Interviewer: The target is a Porphyromonas RNA polymerase sigma-70 factor of the ECF subfamily: MEKQSDSYYISAVQAGDTESFAPLVERYSDMLYALLCRLLQDEEDAADLLQDTFVKAFRHISRFDGRSSFSTWIYRIAYNEAIDHLRRHKAYVTDRVEELPDVPDEDLEPSGEDPELLQQALDSLPAADKALLLMFYSDDLSVRDIAEVTGMSESNVKVKLHRLRTKLYKMMRK

The starting design is an 81-residue minibinder: MDFPSFIKSYLKSQLKQLAKSFPREAFVSALSTLIKLIADAEAASASGGSGSSAPEELKELLEAAKEFLRQFFKESRDDRD

Predicted complex (target, then binder):
Amino acid sequence: MEKQSDSYYISAVQAGDTESFAPLVERYSDMLYALLCRLLQDEEDAADLLQDTFVKAFRHISRFDGRSSFSTWIYRIAYNEAIDHLRRHKAYVTDRVEELPDVPDEDLEPSGEDPELLQQALDSLPAADKALLLMFYSDDLSVRDIAEVTGMSESNVKVKLHRLRTKLYKMMRK
Amino acid sequence: MDFPSFIKSYLKSQLKQLAKSFPREAFVSALSTLIKLIADAEAASASGGSGSSAPEELKELLEAAKEFLRQFFKESRDDRD
């Protein structure tokens, strides 16, 4: 088995070699599935949207011009699919207004780590806010990549990530 | 560890656990078949066919693929007991 760059496979697919899309699916499916599971909290919906994400990516791959990485490009598709899905089911999703005061990162002291409290705090966040934390910490997207995915400015991504860290910290201390 | 590192460690551990439960090979195989059928349908439509029958057949195909994957995920879950 040989591993090729994303651009190698993308070029092949754009030239009509549809079988070259399979390596791209294999490369990104685990990470995107995990993203969708955590946003939708429903494995069947996550599998459905994962299929939709890759089908849309395939049908629009001729529009991919390399201005962003392929990973950022397909993340945008998955993110938009998830947000659109949740918007259609808005009555079943808790919305919250972010009201926590700012606390600089250097003031966040280590505390006793409790994964269950962290999970509860994450579950209380609006899905779009949880998505920012997942993209940045789980999937290693840069602030610039996240801005591209979400349509936010880089400045706003930085401010929001800071506020979310502070919010999680405070929720876990009480 | 500091709090940002704790967040990262936890979320990466979740990613690993969810990835373990994901039937990647079956998904890739099923999706590759679907992609080939989509490509064939779009090629047929572009070569001078009417768009009326191809869109409906494509929609049915996409729904069948979703049902197949849902069934596969359900069978994986039932094996855990």

Where do they meet?

Designer: Binder helix 1 lies along the target's Leu118, Tyr137 and Leu168 and reaches its Arg38. A loop and helices 2 and 3 cover the target helices spanning Phe21 to Arg59. All structures and binding effects here are computed, not measured. Each trial is compared with its parent, the best design so far.

Interviewer: Is F3L worth pursuing for binding?

Designer: Not for binding; the prediction is about unchanged, so the parent stays. In helix 1, leucine keeps phenylalanine's contacts with target Tyr169 and Met172. It loses target Leu168, but binder Ile7 picks that up, perhaps compensating.

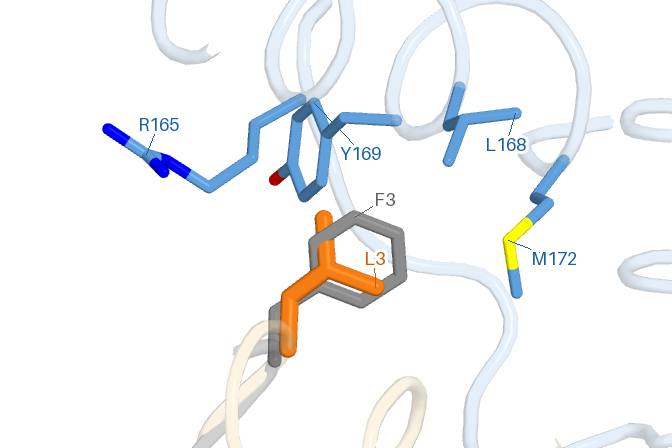
F3L beside target Leu168, Tyr169 and Met172, with the old side chain gray, the new one orange and target residues blue. These views use one predicted model apiece and draw its polar contacts as dashes; the text counts only contacts that most of the models share.

Interviewer: Would F22D hurt the binder's grip?

Designer: Yes, predicted binding weakens sharply. The loop's Phe22 rests against target Ser29, Asp30, Tyr33 and Leu50; with aspartate, the complex cannot be modelled reliably. Losing the ring and placing a negative charge near target Asp30 may both matter.

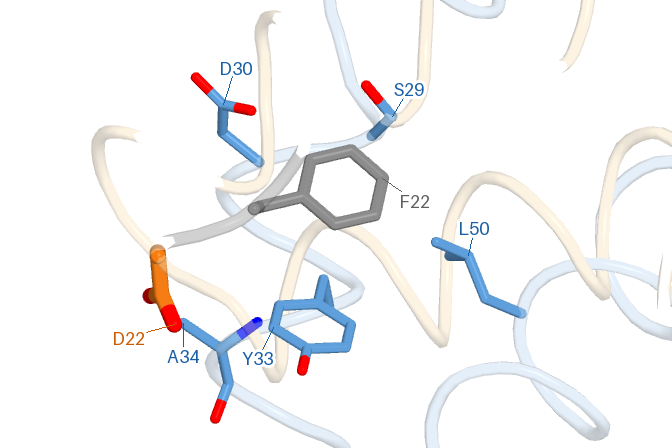
F22D, overlaid on the parent's pose, near target Asp30, Tyr33 and Leu50.

Interviewer: Which direction does binding move with A39G and F73L?

Designer: Nowhere much in the prediction, so neither is kept. Ala39 in helix 2 meets target Phe58, which glycine only grazes. Phe73 in helix 3 meets target Tyr33 and Ala47, while leucine just brushes Ala47. These contacts seem dispensable.

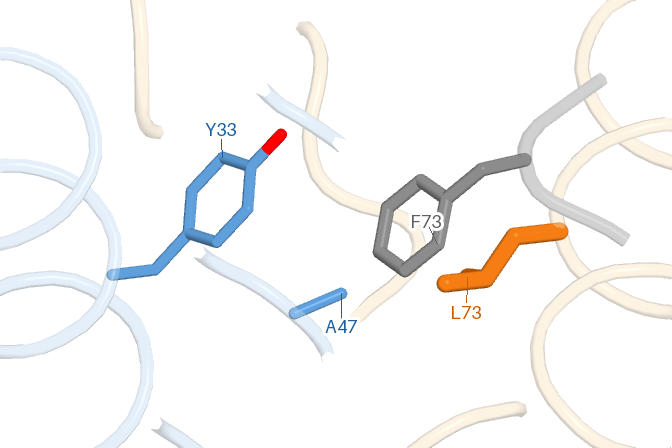
F73L with target Tyr33 and Ala47.

Interviewer: Is F22A with E42G worth pursuing?

Designer: No, it is predicted to bind far worse. The pair removes the loop's ring and the salt bridge from Glu42, in helix 2, to target Arg59, leaving the binder's placement uncertain. F22D makes me suspect the missing ring, but neither change is isolated.

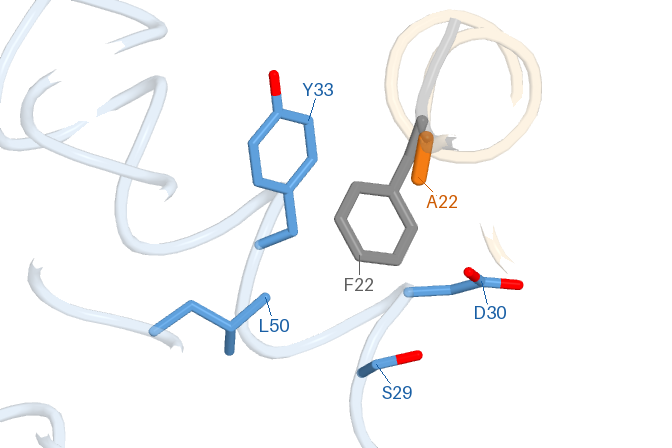
F22A among target Ser29, Asp30, Tyr33 and Leu50.

Interviewer: Would I35F hurt the grip?

Designer: No, it should improve it, and this becomes the parent. Ile35 in helix 2 touches target Phe21, Val55 and Phe58. Phenylalanine keeps those and reaches target Val25 and Phe54, probably filling this aromatic-rich hollow more completely. Binder Lys36 also gains a salt bridge to target Glu19.

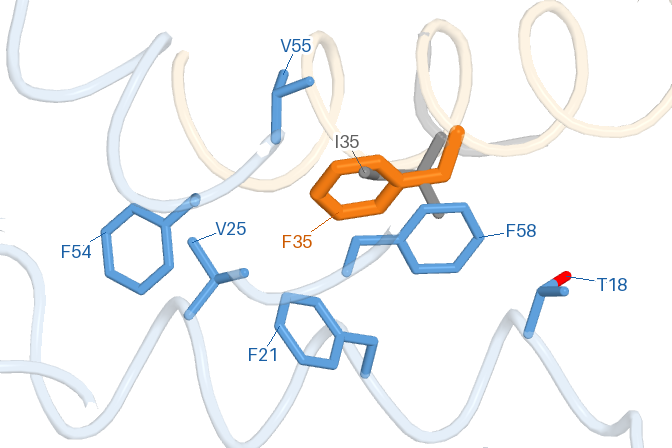
I35F amid target Phe21, Val25, Phe54, Val55 and Phe58.

Interviewer: Which way does binding move with F22K?

Designer: Steeply downward in the prediction, with no dependable arrangement of the complex. Lysine could in principle pair with target Asp30, yet either charge fares badly here. The likely common cause is losing the ring against target Tyr33 and Leu50.

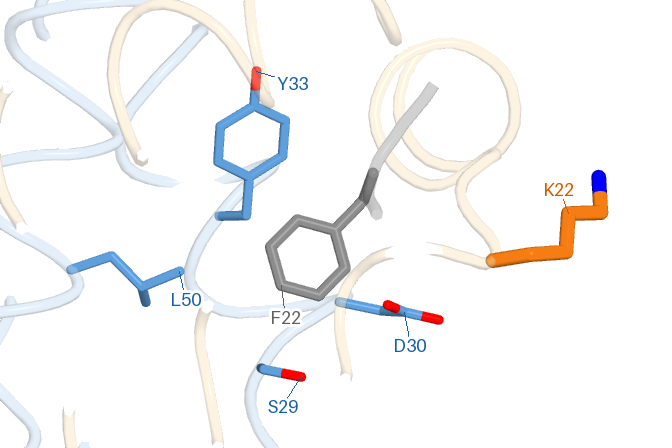
F22K, overlaid on the parent's pose, near target Asp30, Tyr33 and Leu50.

Interviewer: Is Q14D with L18M worth pursuing?

Designer: No, predicted binding is worse. In helix 1, Gln14 lies against target Arg38 and hydrogen-bonds to target Gln119. Aspartate forms a salt bridge with Arg38 but gives up that hydrogen bond. Met18 retains leucine's contacts with target Ala34, Cys37 and Arg38. The lost bond may be the cost, though either change could contribute.

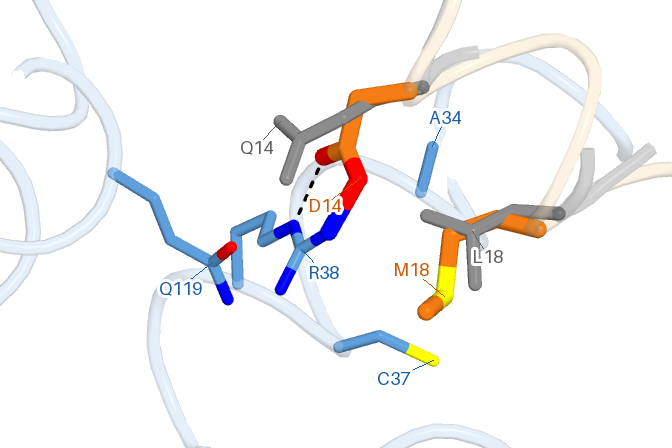
Q14D and L18M with target Ala34, Cys37, Arg38 and Gln119.

Interviewer: Would L11V with R77D hurt the grip?

Designer: No, binding should hold steady, and the parent stays. In helix 1, Val11 keeps leucine's contact with target Leu134, trades target Ser138 for Tyr137 and loses a backbone hydrogen bond to target Arg38. In helix 3, Asp77 replaces a salt bridge to target Glu43 with like charges close together. New bridges from binder Lys8 and Lys12 to target Asp139 may offset the losses.

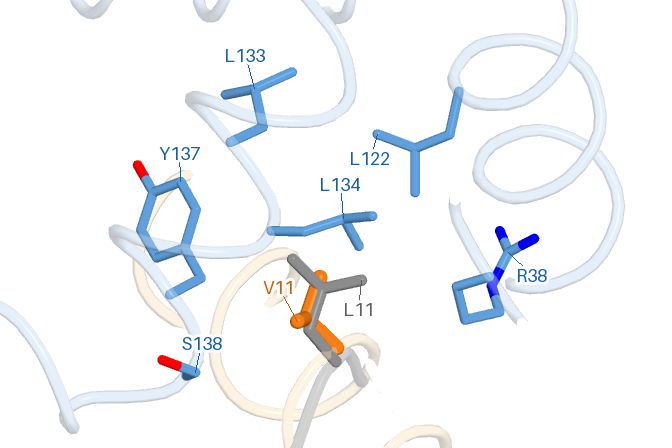
L11V near target Arg38, Leu134, Tyr137 and Ser138.

Interviewer: Where does binding go with Q17H and L31M?

Designer: Upward, by prediction, and both pass into the new parent. Neither glutamine nor histidine at 17 contacts the target consistently. In helix 2, Met31 keeps leucine's contact with target Phe54 and exchanges target Val25 for Gln51. Binder Arg77 and Arg80 gain salt bridges to target Glu44 and Glu43, respectively. Flexible methionine may seat the helices better, but the credit cannot be divided.

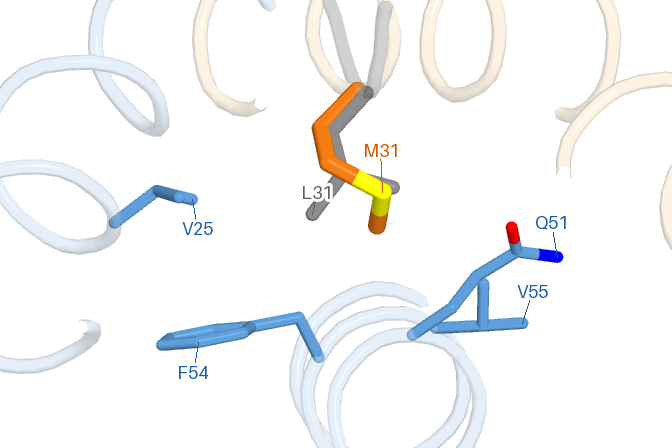
L31M with target Val25, Gln51 and Phe54.

Interviewer: Is K66R worth pursuing?

Designer: No, it is expected to bind worse. Lys66 in helix 3 lies against target Asp48 and Gln51 and forms a salt bridge with target Asp52. Arginine bridges both aspartates and keeps the backbone hydrogen bond to Gln51, but no longer nestles against that residue. Binder Met31 also loses target Phe54, so the bulkier group may disturb the fit.

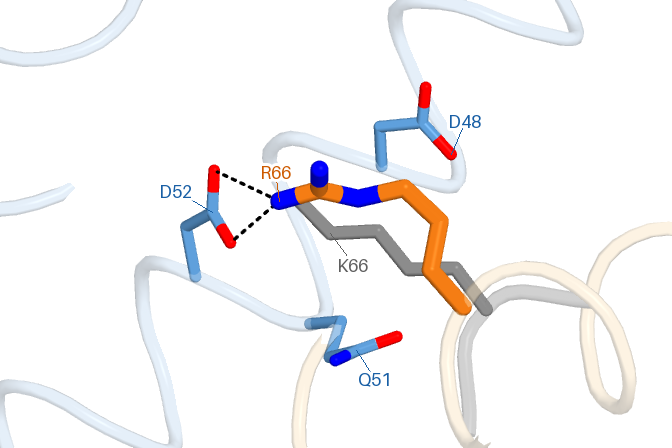
K66R beside target Asp48, Gln51 and Asp52.

Interviewer: Would Q14I hurt the grip?

Designer: Yes, it weakens predicted binding. Isoleucine still touches target Arg38, but its side chain cannot hydrogen-bond to target Gln119. The variant with aspartate here also lacks that bond, which suggests glutamine's polar tip and reach both matter.

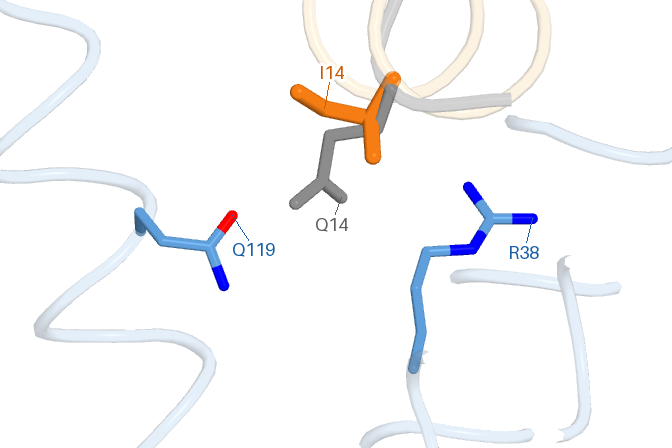
Q14I with target Arg38 and Gln119.

Interviewer: Which direction does binding move with L15Y?

Designer: It stays essentially flat in the prediction, so the parent keeps leucine. Leu15 in helix 1 touches target Met31, and tyrosine extends to target Asp30 and Ala34 too. There seems to be room for a ring, but no clear reward.

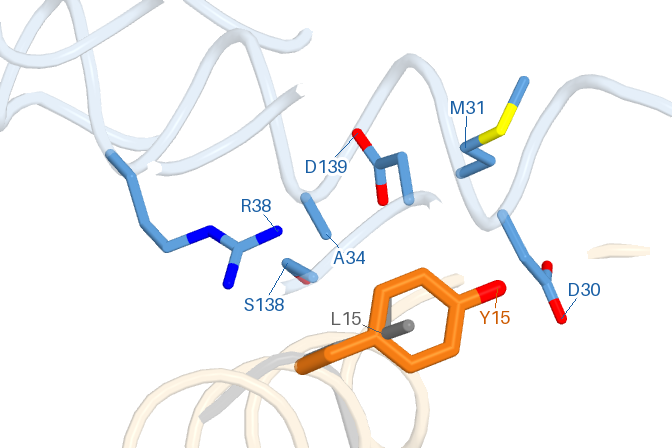
L15Y near target Asp30, Met31 and Ala34.

Interviewer: Is L34W with A39R worth pursuing?

Designer: No, modelled binding is much worse. In helix 2, Leu34 rests on target Gln51, whereas tryptophan finds no lasting partner. Arg39 leans on target Phe58, which alanine only skims. Binder Lys66 loses its hydrogen bond to target Gln51, and binder Met31 loses target Phe54. Added bulk may unsettle this face, with either change responsible.

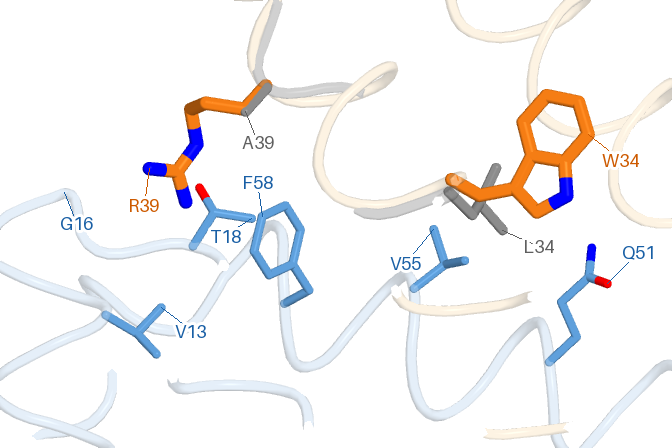
L34W and A39R near target Gln51, Val55 and Phe58.

Interviewer: Would L11R with R77Q hurt the grip?

Designer: Yes, it should weaken it greatly. Arg11 gains a salt bridge to target Asp139 but loses leucine's contact with target Leu134 and its backbone hydrogen bond to target Arg38. Gln77 loses the bridge to target Glu44 and hardly reaches target Glu43. Since an earlier parent tolerates Val11 with Asp77, I suspect the charge at hydrophobic position 11, though it is not isolated.

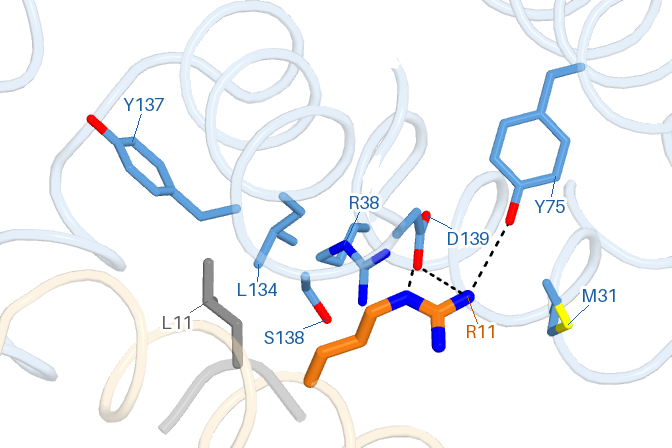
L11R among target Arg38, Leu134, Ser138 and Asp139.

Interviewer: Which way does binding move with F27E?

Designer: Far downward, the prediction says. Phe27 in helix 2 nests among target Val25, Ser29, Leu50, Gln51 and Phe54. Glutamate loses Val25 and only grazes the rest, probably leaving a gap and an unpaired charge on a largely hydrophobic surface.

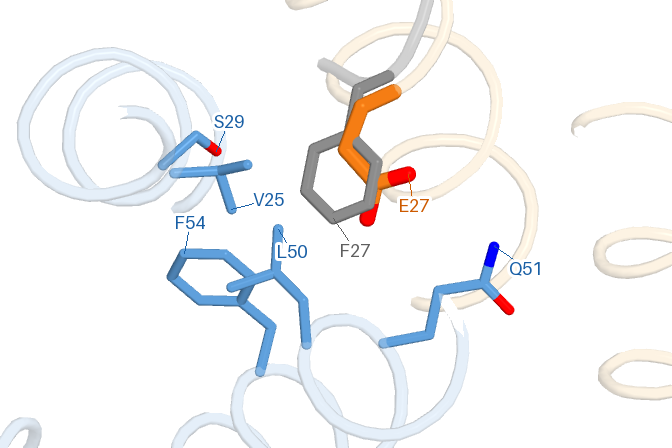
F27E amid target Val25, Ser29, Leu50, Gln51 and Phe54.

Interviewer: Which design is best overall?

Designer: The one carrying I35F, Q17H and L31M, predicted to bind far better than the start: MDFPSFIKSYLKSQLKHLAKSFPREAFVSAMSTLFKLIADAEAASASGGSGSSAPEELKELLEAAKEFLRQFFKESRDDRD

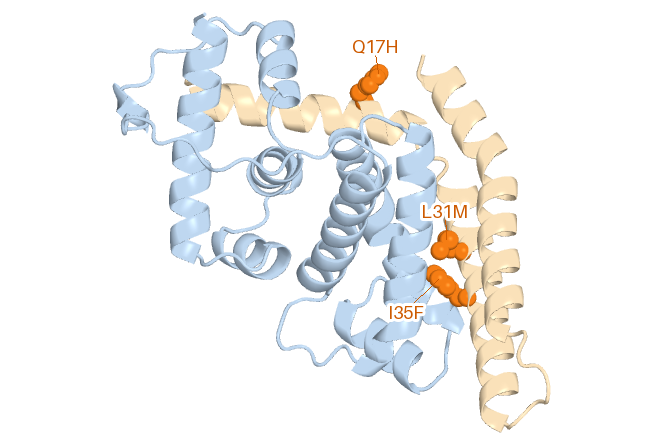
The final complex, with the target pale blue, the binder pale orange and the changed side chains as orange spheres.

Interviewer: What does this target want from a binder?

Designer: The predictions favor aromatic rings at binder position 22, against target Tyr33 and Leu50, and at 27 and 35, around target Val25 and Phe54. They favor glutamine at 14 for target Gln119, lysine over arginine at 66 and, more tentatively, a hydrophobic side chain at 11 for target Leu134. Met31 and His17 are supported only as a pair. Positions 3, 15 and 73 tolerate the hydrophobic or aromatic swaps tried.

Avoid charges at 22 and 27, and probably at 11, and avoid enlarging 34 and 39 together. A new salt bridge is no guarantee of stronger predicted binding when it comes at the expense of a close fit or a hydrogen bond.